Target: MafI family immunity protein from Bacteroidota.

Target sequence: MKKKLAALIEGAKILGLPQRDLDSTNDFLINHEYGLCYDTVITQLYEYDIEIDNKIYSLISKIAKDLSLSEDDYLFMKDLVRV

Starting nanobody: QVQLVESGGGLVQPGGSLRLSCAASGFPSGEFRRLFMGWFRQAPGQGLEAVAAIASIVDSPYYADSVKGRFTISRDNSKNTLYLQMNSLRAEDTAVYYCAADRNVAAYLYGEADYWGQGTLVTVSS

Predicted starting complex, target first:
């Protein structure tokens, strides 16, 4: 899970997530708060309307499974996938 | 536009229970569930104290040490409502309780929220 979250944070950084949000997600990751790390990344990508691709969406889905979340918890992120 | 309205405060004896509600309105459909939300309180002459917070997507509640085991935060996304179940109330729980929300983690971590309710008074007295 930690490696997948690190990859998601790096993807979000490249996509333009603000540094304040990246700092929060890194702090959560370092402190083993994996749920809050994930929650912050995906909600802030959506809040800033940052486009993602299917690779990032697949990663979001895989981490959700590791966190025992249902598809309904992250399905809204599909709105950001613009092929 | 966005409003948070608290209710459920009142006078209760020590050892009693109250359930606070925070009704959210003015958010676009589906946006309530993505909010970081919390309950904060302020006793007379005191600063603002974080009581409990709930994360946006994950079930990861925070509780102040003073309320752990006695208070339970929850929300109902179908009703756009945040709850605080307060059990085993003590005189020191007397305060105005505020609901707060933000689209980022600030309300959860820091009490730095864009949206605040007007507060509901809880008095715990014999």
């Amino acid at each position: 899970m930690k490696k997948k979250l690190a990859a998601l944070i790096e993807g979000a950084k490249i996509l333009g997530l603000p540094q304040r949000d990246l700092d929060s997600t890194n702090d959560f990751l370092i402190n083993h708060e994996y749920g809050l790390c994930y929650d912050t990344v995906i909600t802030q990508l959506y809040e800033y309307d940052i486009e993602i691709d299917n690779k990032i969406y697949s990663l979001i889905s895989k981490i959700a499974k590791d966190l025992s979340l249902s598809e309904d918890d992250y399905l809204f992120m599909k709105d950001l996938v613009r092929v | 536009q966005v409003q948070l309205v608290e209710s459920g405060g009142g006078l209760v004896q020590p050892g009693g229970s109250l359930r606070l509600s925070c009704a959210a309105s003015g958010f676009p459909s589906g946006e309530f569930r993505r909010l970081f939300m919390g309950w904060f309180r302020q006793a007379p002459g005191q600063g603002l104290e974080a009581v409990a917070a709930i994360a946006s997507i994950v079930d990861s509640p925070y509780y102040a040490d003073s309320v752990k085991g006695r208070f339970t935060i929850s929300r109902d996304n179908s009703k756009n409502t945040l709850y605080l179940q307060m059990n085993s109330l003590r005189a020191e729980d007397t305060a105005v309780y505020y609901c707060a929300a933000d689209r980022n983690v600030a309300a959860y971590l820091y009490g730095e929220a864009d949206y605040w309710g007007q507060g509901t008074l809880v008095t715990v007295s014999s």

Every structure and binding outcome here is a prediction from a modeled interface, not a measurement.

## Candidate 1: I57H

With I57H in the binder's CDR2 (numbering is sequential along each chain), predicted affinity decreased from that of the starting nanobody, which remained the parent sequence. The mutation exchanged a branched hydrocarbon for a polar ring, but neither design had a reliable pose, so contacts could not explain the loss.

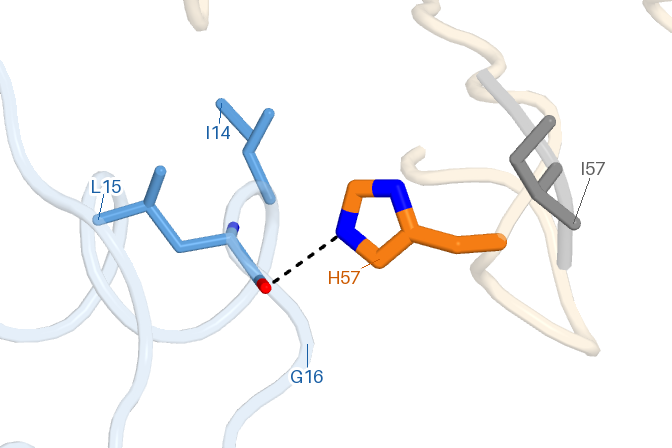
I57H near target I14, L15 and G16, with the old binder laid onto the new pose, the old side chain gray, the new one orange and target residues blue. These views use one predicted model apiece and draw its polar contacts as dashes; the text counts only contacts that most of the models share.

## Candidate 2: S56F and I57S

Together, S56F and I57S left the binder's predicted hold looser than the parent sequence's. The pair added an aromatic ring at one CDR2 position and removed hydrophobic bulk from the next. The binding mode stayed uncertain, and neither mutation could be blamed alone.

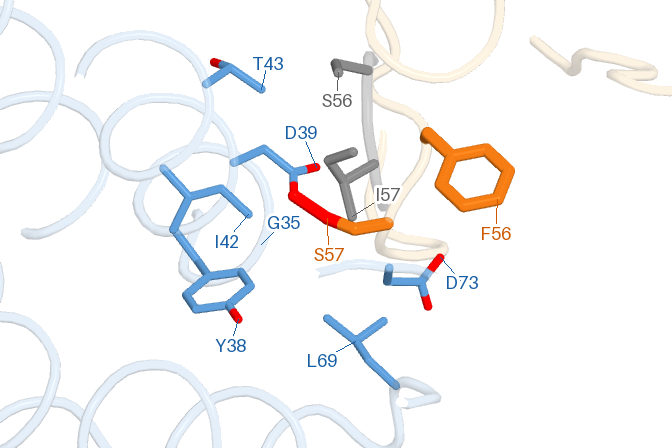
S56F and I57S with target G35, Y38, D39, I42, T43, L69 and D73.

## Candidate 3: V105T

V105T, in CDR3, was essentially a non-event for predicted binding and was not kept. Threonine preserved valine's branched shape while replacing a methyl with a hydroxyl, but the model still could not place the binder with confidence.

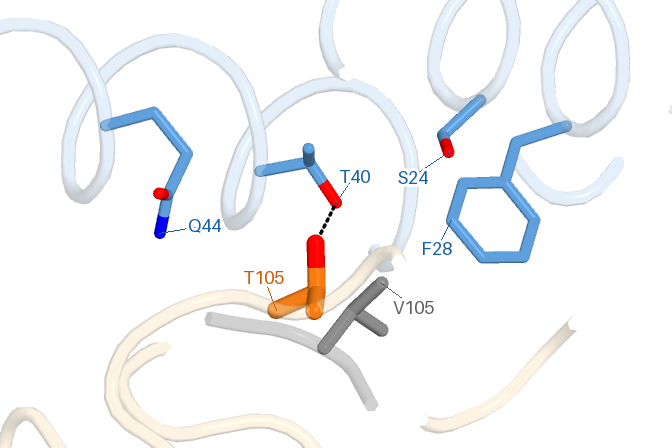
V105T beside target S24, F28, T40 and Q44.

## Candidate 4: V58M

For V58M, predicted binding was lower than for the parent sequence. A longer, more flexible side chain may have fitted this CDR2 position less well than a compact, branched one, though there was no dependable pose to check.

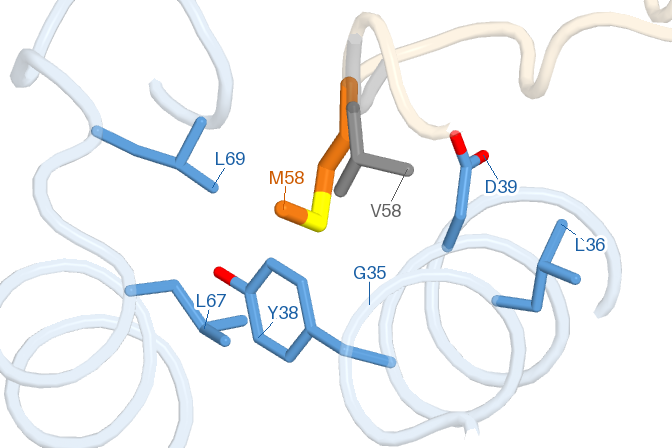
V58M among target G35, L36, Y38, D39, L67 and L69.

## Candidate 5: A55H

A55H gave a binder expected to be looser than the parent sequence. A ring in place of a methyl group could have crowded this part of CDR2, but both poses were too uncertain to show a cause.

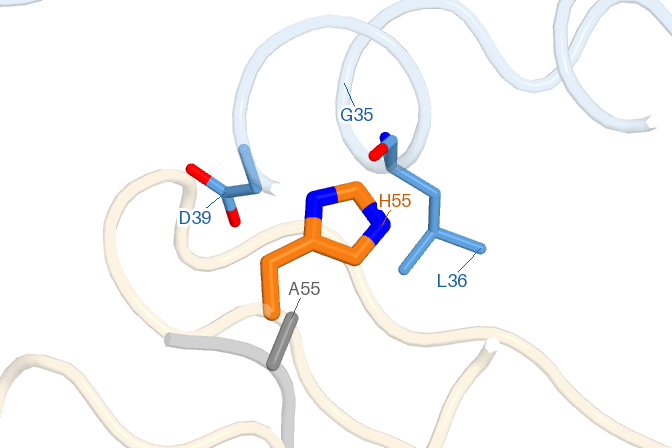
A55H near target G35, L36 and D39.

## Candidate 6: S60M

The S60M variant showed poorer predicted binding, so the starting nanobody was still the parent sequence. A small polar CDR2 residue became long and hydrophobic, again without trustworthy contacts to account for the result.

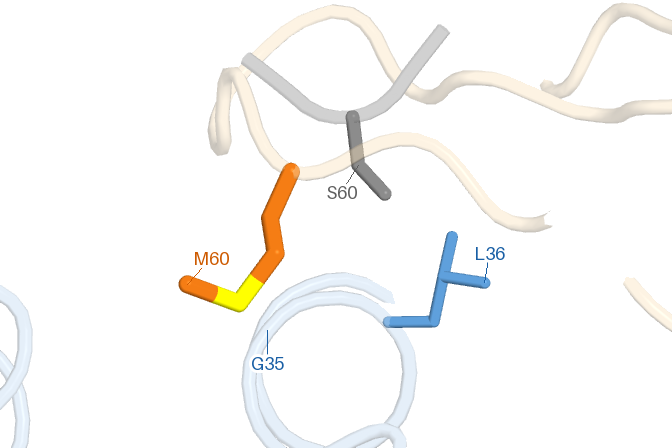
S60M next to target G35 and L36.

## Candidate 7: S56G and V105T

With S56G in CDR2 and V105T in CDR3, predicted affinity increased, and both mutations entered the parent sequence. The binder now had a credible pose, in which its T105 hydrogen-bonded to target T40 and its G56 grazed target D39.

Since V105T alone had changed little, the gain probably required glycine, whose size and flexibility may have let CDR2 settle against the target. S56G was never tried alone, so it may have needed T105 as well.

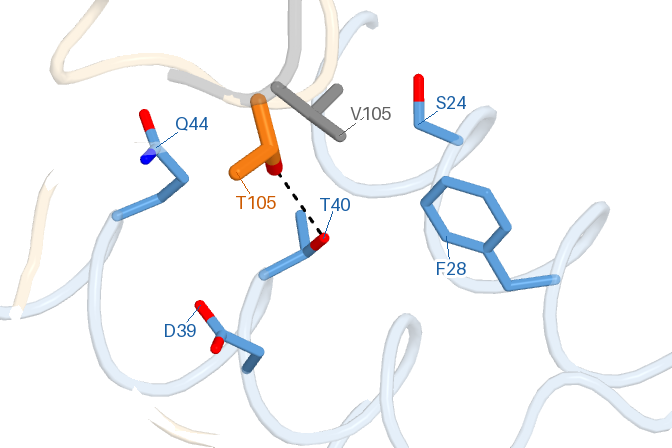
V105T with target S24, F28, D39, T40 and Q44.

## Candidate 8: G56A

G56A left the modeled hold about as it was, and the parent sequence kept glycine. The light contact with target D39 became a backbone hydrogen bond, and binder I57 gained packing against target T43. These additions brought no clear benefit, but the position appeared to have room for a methyl group.

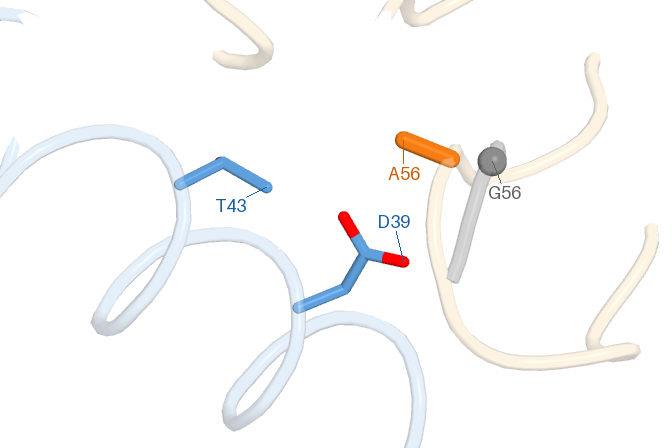
G56A beside target D39 and T43.

## Candidate 9: R34Y

R34Y, in CDR1, was a loss for predicted binding and was dropped. Arginine had rested against target F76, whereas the tyrosine variant had no reliable pose. An aromatic ring can pair well with phenylalanine, but here arginine's reach, flexibility or charge apparently mattered more.

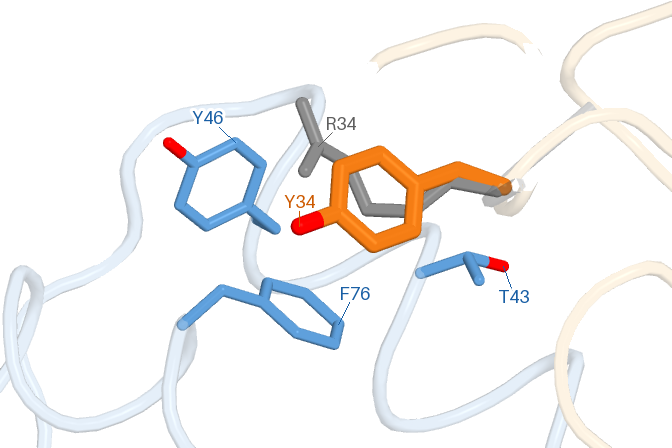
R34Y near target T43, Y46 and F76.

## Candidate 10: I57R and A107V

For I57R with A107V, predicted binding was far lower than for the parent sequence, and the pose became uncertain. In CDR2, I57 had made a backbone hydrogen bond to target D39 and packed against target D39, D73 and F76. In CDR3, A107 had lacked a consistent partner.

Losing the isoleucine packing was a plausible cause, despite the acidic neighbors available to arginine, but the two mutations were not separated.

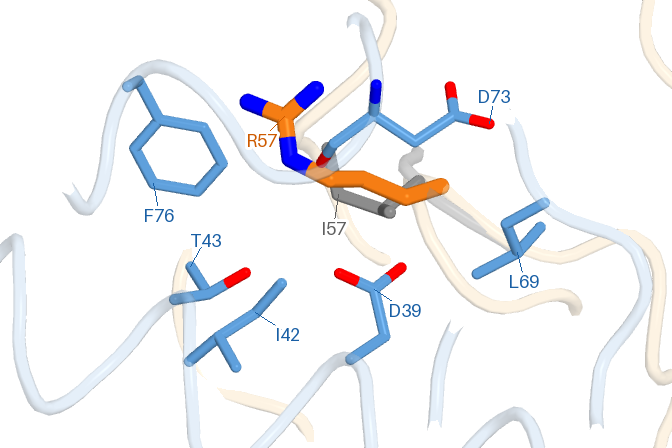
I57R among target D39, I42, T43, L69, D73 and F76.

## Candidate 11: R33K and D59R

R33K in CDR1 and D59R in CDR2 gave a binder expected to be far tighter, and it became the parent sequence. Binder position 33 traded a salt bridge with target D73 for a hydrogen bond to the backbone of target D72. Position 59, previously without a steady partner, now brushed target D73.

Binder R34, T105 and A106 gained packing against target T43, F28 and R20, respectively, while binder N104 stopped packing against target Q44. Replacing a negative charge with a positive one near two aspartates may have eased repulsion, though neither mutation could be credited alone.

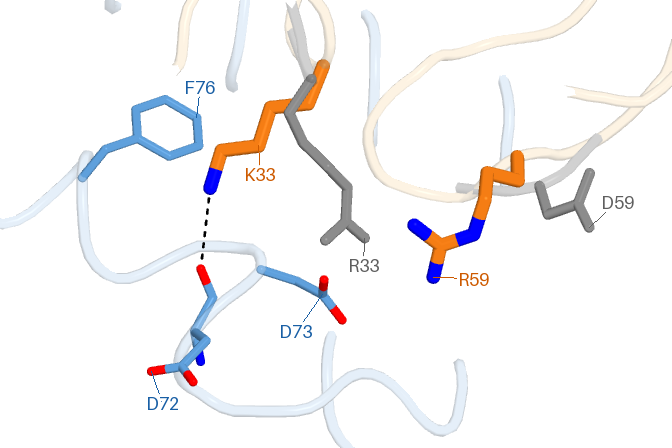
R33K and D59R with target D72, D73 and F76.

## Candidate 12: G56Q and A106V

The variant carrying G56Q and A106V showed far poorer predicted binding and was set aside. In the parent sequence, G56 in CDR2 had formed a backbone hydrogen bond to target D39, and A106 in CDR3 had lain against target R20. With both enlarged, the binder could no longer be placed confidently. Crowding at either site, or both, would have fitted this result.

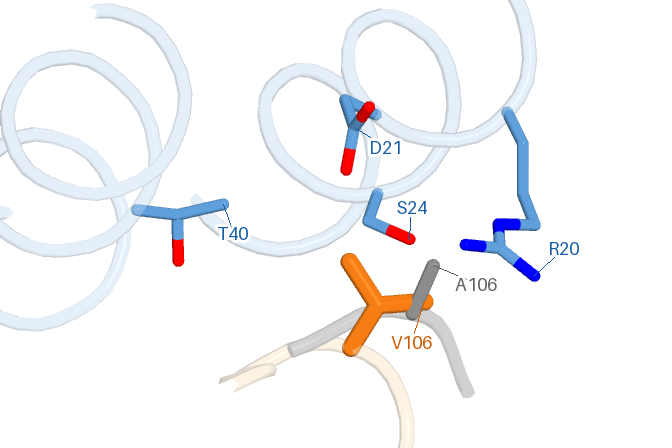
A106V near target R20, D21, S24 and T40.

## Candidate 13: S60K

The S60K variant's predicted affinity decreased, so serine stayed. It had packed against target L36, while lysine found no lasting contact. Binder R34, A55 and I57 also lost packing against target T43, D39 and D73, respectively.

Binder R59 gained a salt bridge with target D73, and binder Y62 and N104 gained packing against target E33 and Q44, but these did not compensate. A small residue probably let this stretch of CDR2 sit closer, consistent with the earlier S60M result.

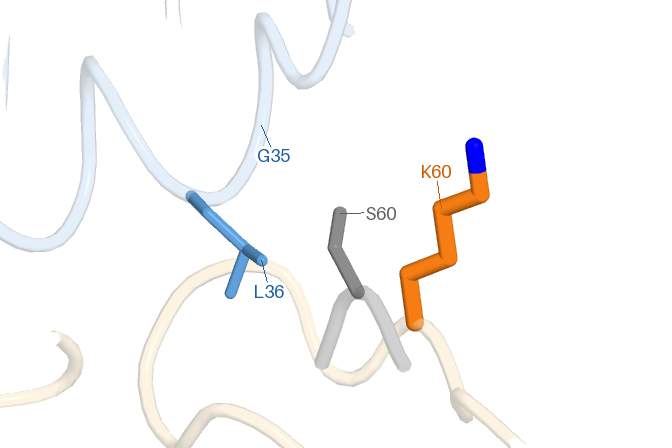
S60K beside target G35 and L36.

## Candidate 14: V58T

V58T left the predicted hold far tighter and joined the parent sequence. Valine had packed against target G35 and D39, with a backbone hydrogen bond to D39. Threonine kept that bond and the G35 packing, and added a hydrogen bond to the backbone of G35. Binder R34 lost its packing against target T43.

The likely advantage was a hydroxyl that reached the target helix without changing the compact, branched shape of this CDR2 residue. Methionine had offered neither feature.

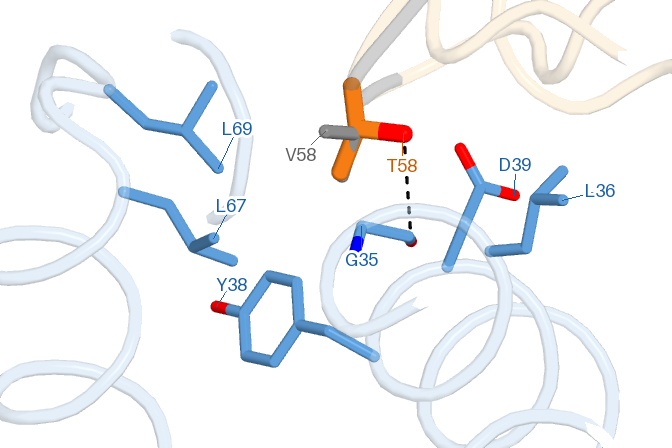
V58T among target G35, L36, Y38, D39, L67 and L69.

## Candidate 15: P61D and A107D

P61D in CDR2 and A107D in CDR3 were together a loss for predicted binding, and neither was kept. Binder P61 had skimmed target E33 and L36, whereas D61 skimmed only E33. At binder position 107, a faint contact with target R20 became a salt bridge, but binder E112 lost its own bridge to that arginine.

Binder T58 gained a hydrogen bond to target D39 as binder G56 lost its backbone bond there. The new interactions may thus have merely replaced old ones. Added negative charge near an acidic surface, or the loss of proline's rigidity, could also have contributed.

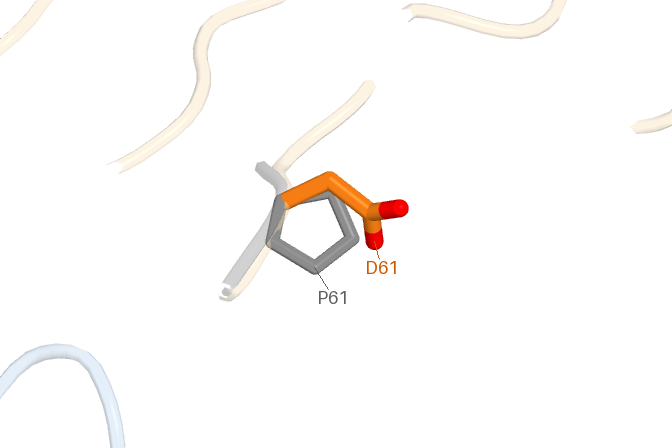
P61D, with no target residue close enough to be drawn.

## Candidate 16: N104Q

For N104Q, in CDR3, predicted binding was higher than for the parent sequence, and the mutation was retained. Asparagine had hydrogen-bonded to target D21, Q44 and Y48, while glutamine instead packed against target E47 and Y48. Next door, binder T105 gained packing and both backbone and side-chain hydrogen bonds with target Q44. The extra methylene may have moved the amide aside and freed Q44 for a better fit with the threonine.

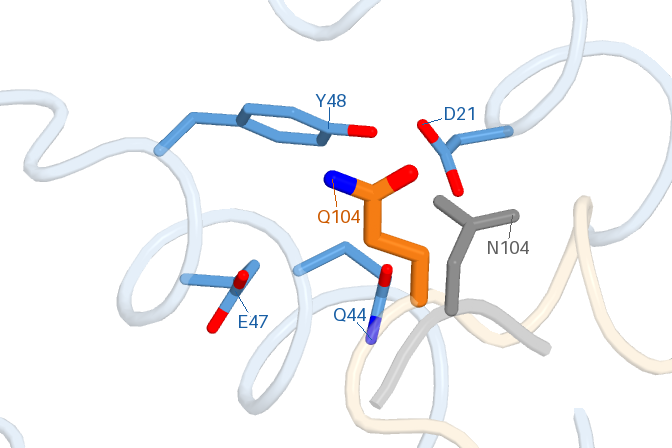
N104Q with target D21, Q44, E47 and Y48.

## The resulting design

Candidate 16 was the best overall, with far better predicted binding than the start and a confidently modeled interface. It carried R33K, S56G, V58T, D59R, N104Q and V105T.

Final sequence: QVQLVESGGGLVQPGGSLRLSCAASGFPSGEFKRLFMGWFRQAPGQGLEAVAAIAGITRSPYYADSVKGRFTISRDNSKNTLYLQMNSLRAEDTAVYYCAADRQTAAYLYGEADYWGQGTLVTVSS

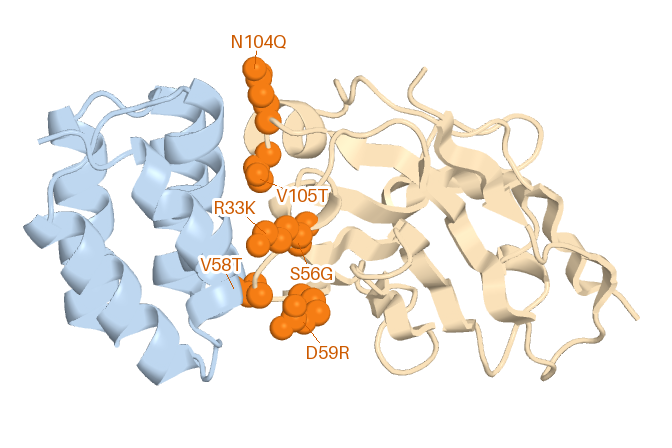
The whole final complex, with the target pale blue, the binder pale orange and side chains that differ from the start as orange spheres.

## What the predictions favored

The predictions favored a compact CDR2 lying along the target helix at G35 to D39, with binder positions 56 to 58 making backbone hydrogen bonds to D39. That meant glycine or alanine at 56, isoleucine at 57 against target I42 and F76, and threonine at 58, the largest gain from a single mutation. Small residues were preferred at 55 and 60.

Near target D72, D73 and F76, the preferred binder residues were basic: K33 and R59, tested only as a pair, and R34. In CDR3, Q104 packed against target E47 and Y48, while T105 engaged target T40 and Q44. Binder R103 and E112 formed salt bridges with target E47 and R20, and binder F36, L109 and Y110 covered target L36, F28 and R20, though these binder positions were never varied.

The predictions argued against long or bulky replacements at binder positions 55, 58 and 60, tyrosine at 34 and histidine at 57. On paired evidence only, they also disfavored large residues at 56, serine or arginine at 57, valine at 106 or 107, and aspartates at 61 and 107. A new salt bridge did not pay when established packing or hydrogen bonds were lost along with it.